A lone phenylalanine is the only aromatic residue in this site on 3799_t:CDS:1, a protein from Glomeromycetes. It sits on a helix, in a surface of helices and loops that mixes leucines with small, polar and acidic side chains.

The target, possibly one domain of the protein: MNDQISDSNSKPFPVTTRQSARVINGDHTEVLVLGFIDKILVIISQYGSIGSLIYATLEKSPAPLALSPTTASTPLLGIYPTLYQLYVNEIAQLIRNENQGEQRGVVVGLALKERAENEGTLGNTEVFENAMEMIKECKVW

The starting binder, a nanobody: QVQLQESGGGLVQAGGSLRLSCAASGSDDVLEFVTWYRQAPGKQREWVATMDIDDEKLYASSVEGRFTLSRDNAKNTVYLQMNSLKPEDTAVYYCNLLQDNVLYWGQGTQVTVSS

The predicted pose of the binder on its target:
């Protein structure tokens, strides 16, 4: 009963998949990036964490008359603390900076290990900075 | 409609200090989520620091201990105090505000640190 995934790579398949993994501050961290036709999915996961799912739109060039920015993000599932907002905002800007013509929306999945209060913000910053490097390694835009 | 204006940039010698301001106009609400970015010539824009409505703050490791966020809610202004400046801190600094799930940008203020 071996059901080979036999044909996903033999047909034109619109999904490009990249992944990267590191141990950061003792925690196994995985980044998975998927390029669908109309969405980019970015998942950052640490072992044992409960995940969140957030939809983000990429900024467009301002319209000539519009001074109104677009909606930046919409939480879909789970928590959305300040740290996750930083992830989503930076991921959206990273993609826009690297591809000015990108039209797809971005779905960000975050399953980060909860930090105890006594670990301070340095551990969170280290994970964040490394995750951004890992996402750049997984470019699908 | 909210507009952001950065100010406080300029030319300073290494080791010096500057205080940047990000003033929001067009809203009576407390600023929810303010982020500073910077972009040096020929480089990608990089995250510098973030403050939320509860005064939780995060700093990039390159500026931790040298830069400090603060706010004045009566003026709807967030400040970035930059101490012990290095030539590597030379960049255009941009303020970014997420308010009511809408994203706003300022036009930037130039910081130049000479050796």
């Amino acid at each position: 009963m071996n059901d080979q995934i036999s044909d996903s790579n033999s047909k034109p398949f619109p999904v490009t998949t990249r992944q990267s993994a590191r141990v950061i501050n003792g925690d196994h961290t995985e980044v998975l990036v998927l390029g669908f036709i109309d969405k980019i999915l970015v998942i950052i996961s640490q072992y044992g964490s409960i995940g969140s799912l957030i939809y983000a739109t990429l900024e467009k060039s301002p319209a000539p008359l519009a001074l109104s920015p677009t909606t930046a993000s919409t939480p879909l599932l789970g928590i959305y603390p300040t740290l996750y907002q930083l992830y989503v905002n930076e991921i959206a800007q990273l993609i826009r900076n690297e591809n000015q013509g990108e039209q797809r929306g971005v779905v960000v999945g975050l399953a980060l290990k909860e930090r105890a209060e006594n670990e301070g913000t340095l551990g969170n910053t280290e994970v964040f900075e490394n995750a951004m490097e890992m996402i750049k390694e997984c470019k699908v835009w | 409609q909210v507009q952001l204006q950065e100010s406080g940039g300029g030319l300073v010698q290494a080791g010096g200090s500057l205080r940047l301001s990000c003033a929001a106009s067009g809203s009576d609400d407390v600023l929810e989520f303010v982020t500073w970015y910077r972009q040096a010539p020929g480089k990608q824009r990089e995250w510098v620091a973030t403050m939320d409505i509860d005064d939780e703050k995060l700093y990039a490791s390159s500026v931790e201990g040298r830069f400090t966020l603060s706010r004045d809610n009566a003026k709807n202004t967030v400040y970035l105090q930059m101490n012990s400046l290095k030539p590597e801190d030379t960049a255009v600094y941009y303020c970014n505000l997420l308010q009511d799930n809408v994203l706003y940008w300022g036009q930037g203020t130039q910081v130049t640190v000479s050796s």

All structures and outcomes here are computed rather than measured, and real binding may differ. Numbering is sequential along each chain and follows no antibody scheme.

The phenylalanine is target F128, which at the start meets framework W47 of the binder. Binder F33, T50 and D52 face the target helix bearing T82, Q85 and L86, while CDR3 pairs its backbone with target loop residues T70 and A72. Each trial edits the best design so far, called the parent, and is compared with it.

In trial 1, F33K in CDR1 and D52E in CDR2 are predicted to diminish binding greatly. The parent's F33 rests against target T82, Q85 and L86, and its D52 hydrogen-bonds to T82. The variant cannot be placed reliably. A charge beside target L86 or an overlong acid at binder position 52 could be responsible.

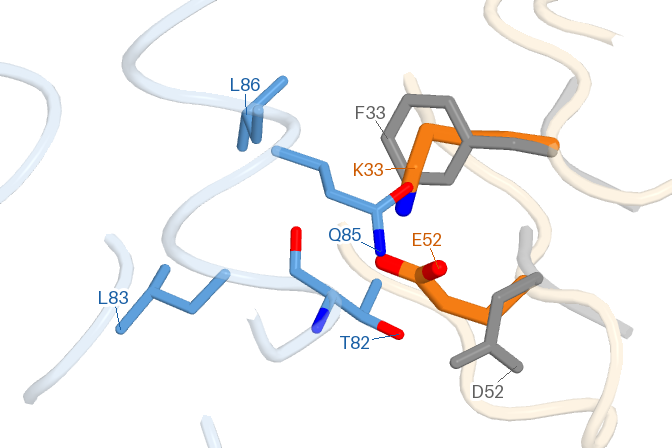
F33K and D52E laid onto the parent's pose near target T82, Q85 and L86, with old side chains gray, new ones orange and target residues blue. Each close-up shows one of several predicted models, with close polar atoms joined by dashes; the text goes by what most predictions agree on, which may be fewer bonds.

Trial 2, L98I in CDR3, leaves predicted binding about the same. Leucine grazes target A72 and Q85, whereas isoleucine settles against A72. That firmer contact brings no clear gain, and the parent stays.

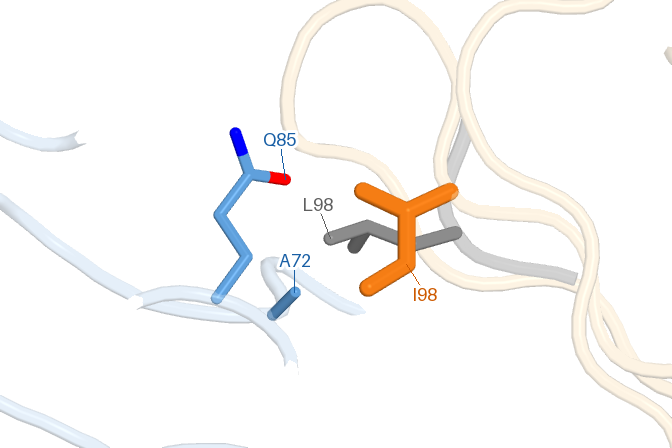
Binder L98I beside target A72 and Q85.

Trial 3 pairs Y59R in CDR2 with L103F in CDR3 and is predicted to diminish binding. The parent's Y59 and L103 make backbone hydrogen bonds to target T125 and T70 respectively, and L103 lies against target E59 and A72. A rigid ring may fit poorly there, but the variant has no dependable pose to confirm it.

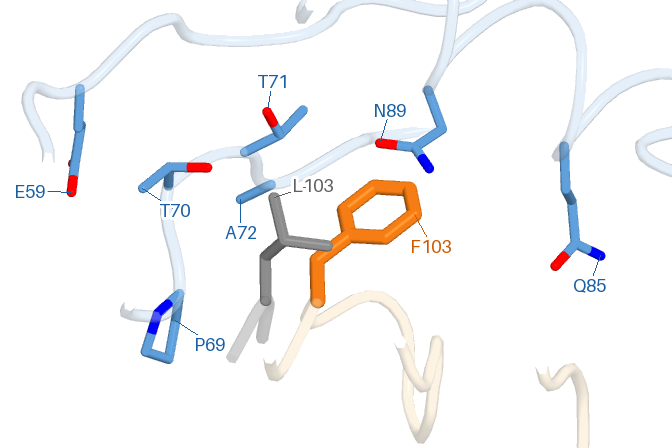
Binder L103F among target E59, T70 and A72.

Y59I and the CDR3 edit V102K, in trial 4, are predicted to boost binding. The edited residues' contacts do not explain why: I59 loses the backbone bond to target T125, and K102 only brushes target P69, T70 and T71, where valine rested on P69. Elsewhere, binder E56 gains target G120 and T121, and binder L58 moves from T121 to L122. Lysine may also suit this acidic site, though neither edit can be credited alone. Both are carried forward.

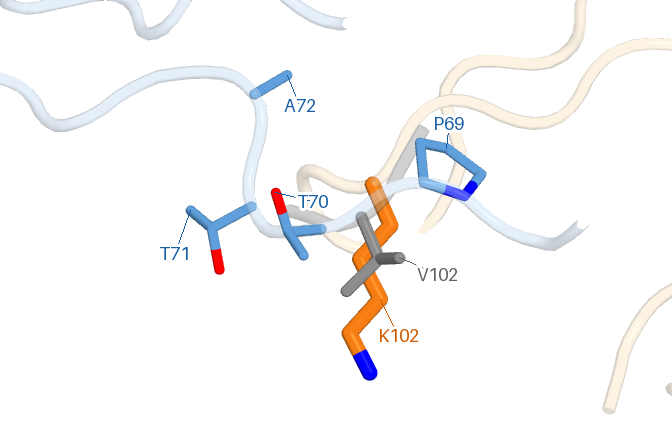
Binder V102K along target P69, T70 and T71.

Trial 5 combines F33W with K57M in CDR2, and predicted binding is sharply diminished. Binder F33 now touches target L122 as well as T82, Q85 and L86, while K57 scarcely reaches L122. No reliable pose emerges. Tryptophan may be too large for so enclosed a position, although the methionine could contribute.

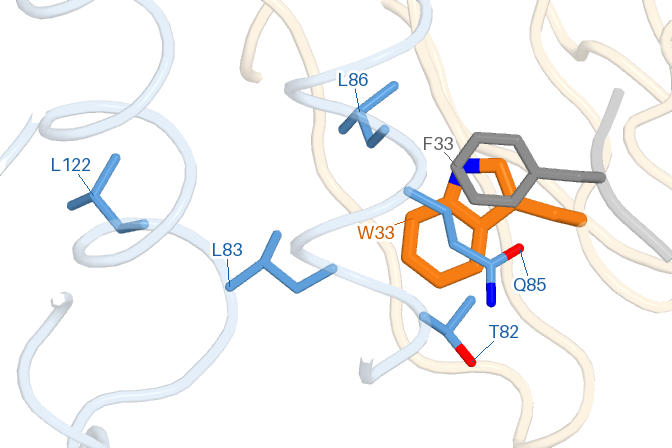
Binder F33W amid target T82, Q85, L86 and L122.

The CDR3 edits of trial 6, N96D and N101H, are predicted to diminish binding severely. Binder N96 is at the edge of contact with target N89, but N101 pairs backbones with target A72 and hydrogen-bonds to the backbone and side chain of S73. Histidine may not reproduce that geometry, and aspartate adds negative charge near an acidic surface. The variant's placement is too uncertain to tell.

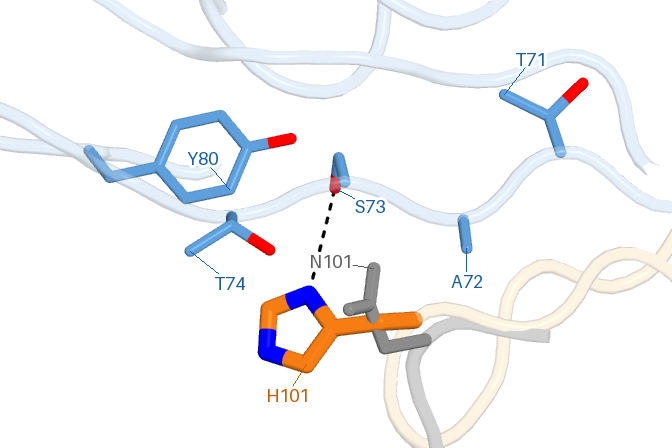
Binder N101H next to target A72 and S73.

K102W alone makes up trial 7 and is expected to diminish binding. Tryptophan lies against target P69 and T70, which lysine only skimmed, yet binder E56 and L58 lose contacts along the target loop from G120 to L122. More local contact apparently fails to repay those losses or the missing charge.

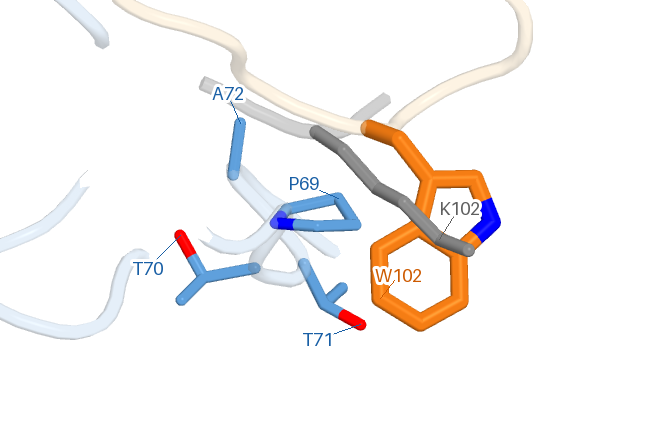
Binder K102W beside target P69 and T70.

In trial 8, F33H with the CDR2 edit L58H strongly diminishes predicted binding. The parent's L58 nestles among target L86, L122, N124, T125 and F128, and its F33 shares both target leucines. Polar imidazoles probably suit this greasy patch poorly, but there is no trustworthy pose, and the edits are not tested apart.

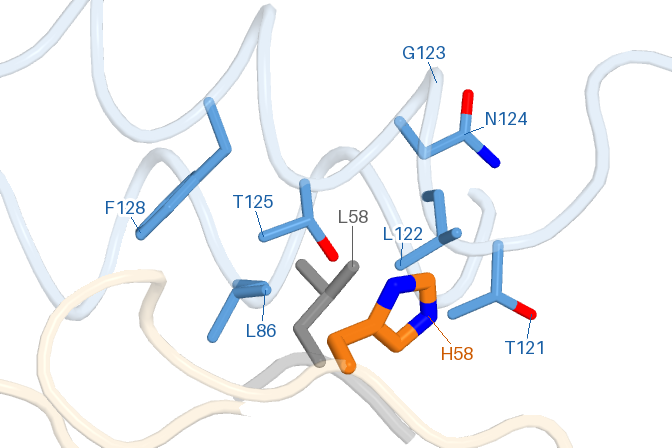
Binder L58H among target L86, L122, T125 and F128.

Trial 9 brings N101R and Y104P into CDR3, with predicted binding essentially unchanged. Arginine gives up the bonds to target A72 and S73 and finds no lasting partner, while proline meets target L67 where tyrosine met P69. The binder shifts, its Q44 bonding to target N97 and its W47 reaching L86, which may offset the losses. Neither edit is kept.

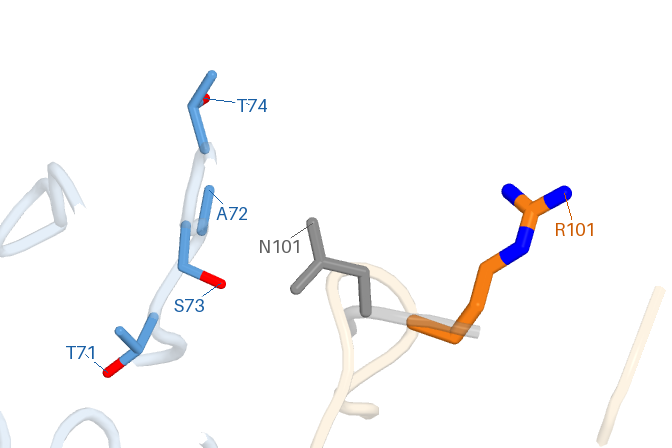
Binder N101R with target T71, A72 and S73.

F33L, in trial 10, is predicted to boost binding. The ring touched target T82, Q85, L86 and L122, and leucine keeps only Q85. Although CDR2 loses some loop contacts, the binder's framework gains: Y37 bonds to target Q93, R45 bonds to the backbone of target A63, and Y94 meets target P64. A smaller side chain that is still hydrophobic may let the whole nanobody seat better. This variant becomes the parent.

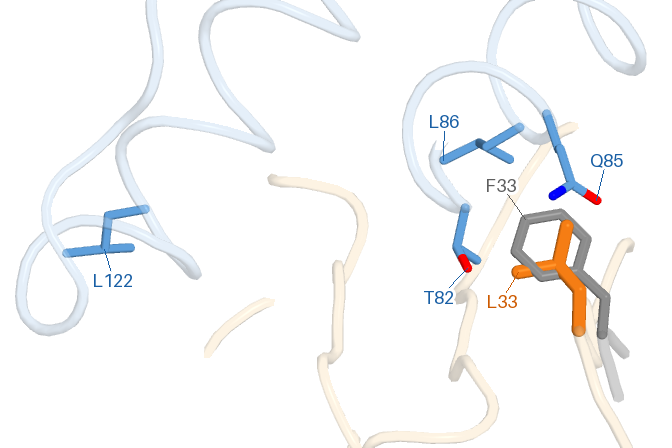
Binder F33L facing target T82, Q85, L86 and L122.

Trial 11, L33A, is predicted to diminish binding greatly. Alanine loses leucine's contact with target Q85 and hardly reaches T82, and the backbone pairing of binder N101 with target A72 also goes. A methyl group seems too short to support the binder against the helix.

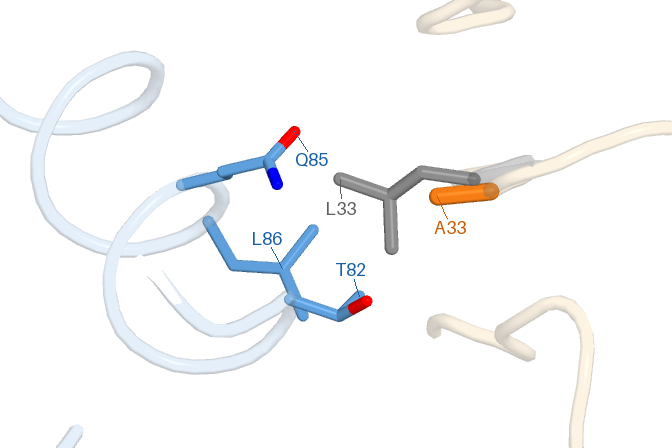
Binder L33A opposite target T82, Q85 and L86.

With L33T in trial 12, modelled binding is steeply diminished. Threonine makes only glancing contact with target T82 and Q85, and binder N101 and L103 both lose their hold on target A72. Like alanine, it probably lacks the nonpolar reach of leucine.

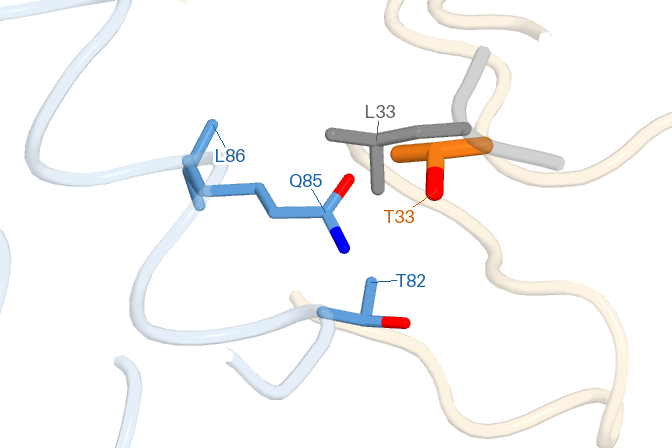
Binder L33T near target T82, Q85 and L86.

Trial 13 makes the single edit N101S, which is predicted to diminish binding by a wide margin. Asparagine's hydrogen bonds to target A72 and S73 give way to faint contact with T71 and A72. Even the backbone pairing disappears, suggesting that in this pose the amide side chain holds the loops in register.

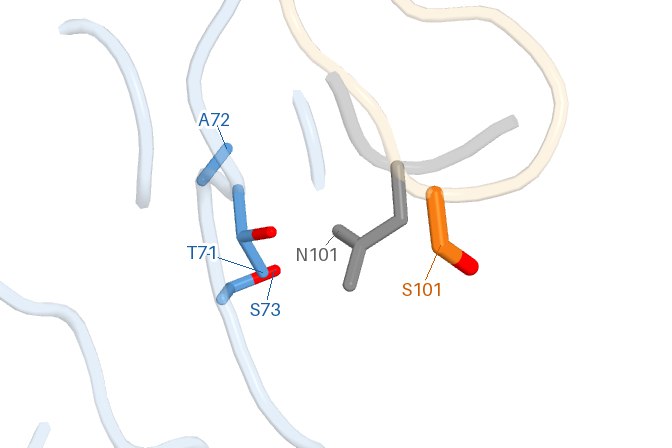
Binder N101S alongside target T71, A72 and S73.

Y104L, the edit in trial 14, diminishes predicted binding. Leucine rests on target P69 as tyrosine did, but binder R45 and W105 lose their contacts with target A63. Aromatic rings stack well on proline, and tyrosine may position this target loop better. It stays in the parent.

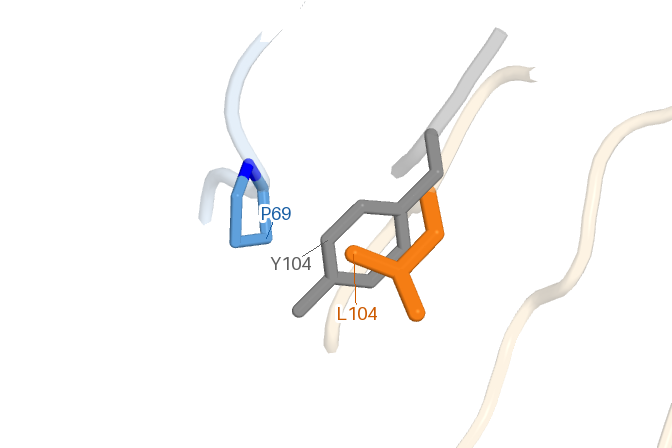
Binder Y104L against target P69.

Trial 15 joins D52N to Y104F, and the pair is expected to diminish binding. Binder residue 52 leaves target T82 to bond with T121 and lean on L122. Residue 104, lacking its hydroxyl, no longer holds target P69, and the bond from binder R45 to target A63 is lost again. The resemblance to trial 14 points toward position 104, without clearing D52N.

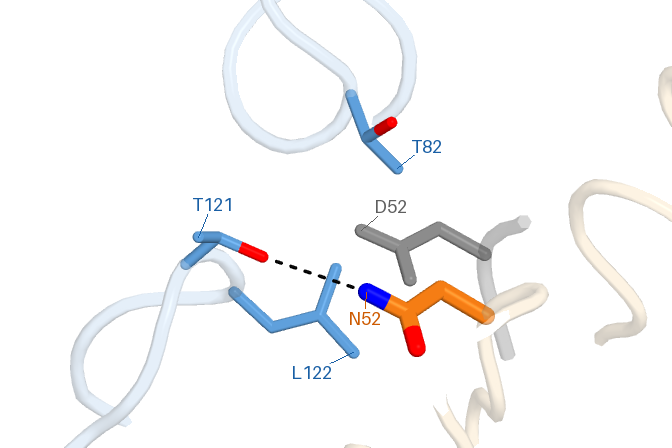
Binder D52N with target T82, T121 and L122.

In trial 16, I59Y and L98I together are predicted to boost binding. The restored tyrosine recovers its backbone bond to target T125, and I98 fits against target A72 and N89, where leucine made only light contacts. Binder T50 also gains target L122, and binder D52 and R45 bond to target T121 and N97 respectively, though some framework contacts lapse. L98I was neutral earlier and Y59 was replaced in a successful pair, so their value may depend on context. Both edits enter the parent.

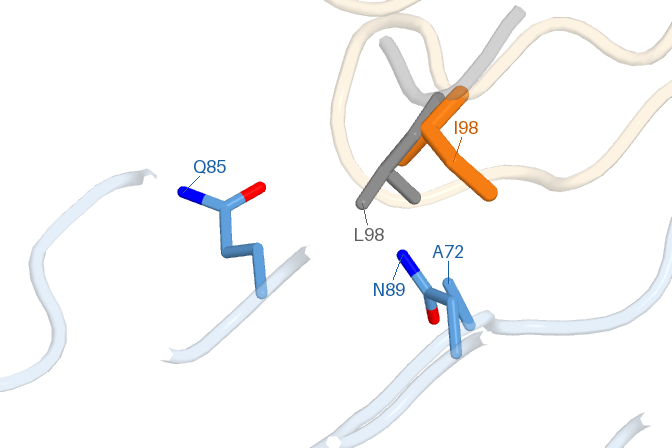
Binder L98I near target A72, Q85 and N89.

L33G and D52S, in trial 17, greatly diminish computed binding. Glycine loses leucine's light contacts with target T82, Q85 and L122, while serine keeps T82 but releases T121 and L122. The binder moves, and its T50 and L58 also part from L122. Shortening both side chains probably leaves too little to bridge the target's helix and loop.

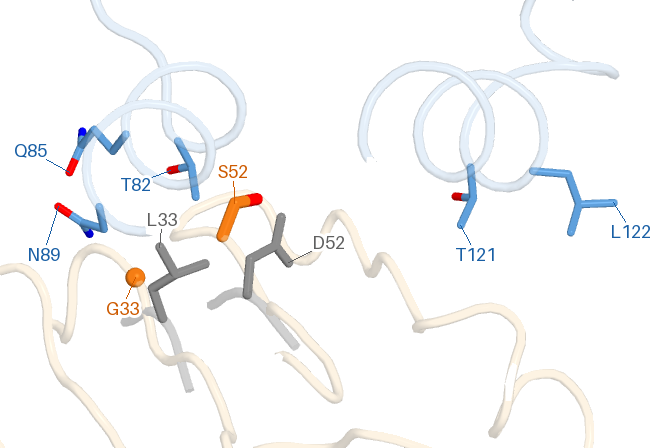
Binder D52S and L33G with target T82, Q85, T121 and L122.

Trial 18 couples L58G with N101L and is predicted to diminish binding drastically. Glycine removes the side chain that lay among target L122, N124, T125 and F128, and leucine has no amide to offer target S73. Either loss could explain why no credible pose is found.

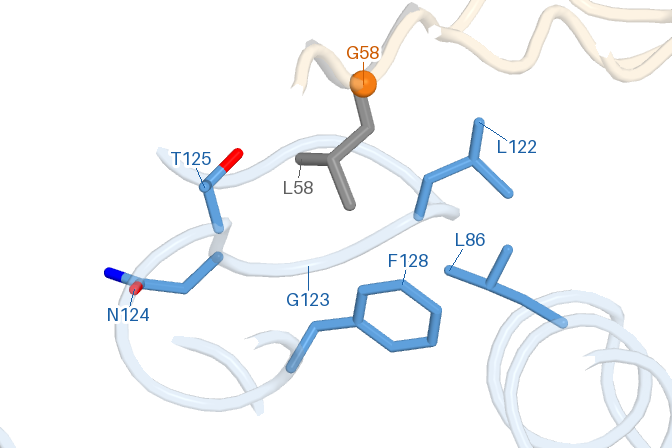
Binder L58G laid onto the parent's pose beside target L122, N124, T125 and F128.

The best design overall comes from trial 16. It differs from the start by F33L, L98I and V102K, which together are predicted to boost binding greatly, and its interface is modelled with confidence.

Its sequence: QVQLQESGGGLVQAGGSLRLSCAASGSDDVLELVTWYRQAPGKQREWVATMDIDDEKLYASSVEGRFTLSRDNAKNTVYLQMNSLKPEDTAVYYCNLIQDNKLYWGQGTQVTVSS

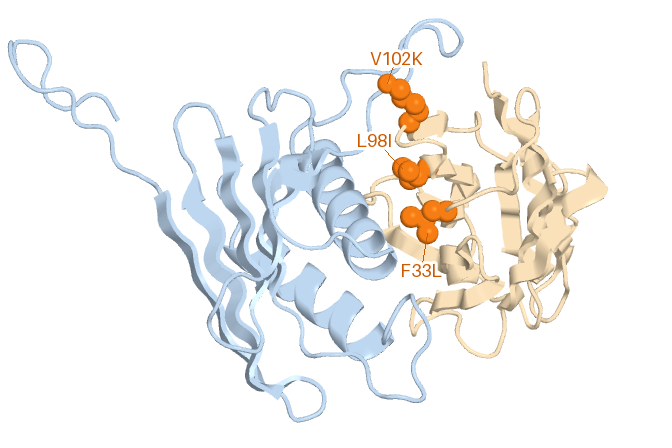
The whole final complex, with the target pale blue, the binder pale orange and the side chains that differ from the start as orange spheres.

The predictions favor a binder that grips the target with both CDR2 and CDR3. In CDR2 they favor a hydrophobic L58 against target L122 and F128, D52 spanning target T82 and T121, and Y59 with its backbone bonded to target T125. Nearby position 33 does best with a medium aliphatic side chain: leucine outranks phenylalanine and far outranks alanine or threonine.

In CDR3 they favor backbone pairing of N101 and L103 with target A72 and T70, helped by the amide of N101 near target S73. Binder I98 fits against target A72 and N89, tyrosine at 104 covers target P69, and lysine, which ends up bonded to target T71, is preferred to tryptophan at 102. The unedited framework completes the interface, with W47 on target F128, and Y37, S61 and W105 bonding to target E90, E129 and E59 respectively.

The predictions argue most directly against short side chains at binder position 33, serine at 101, tryptophan at 102 and leucine at 104. Charged, polar or oversized residues at 33, and replacements of D52, L58 or L103, also fare poorly, though that evidence comes mostly from paired edits.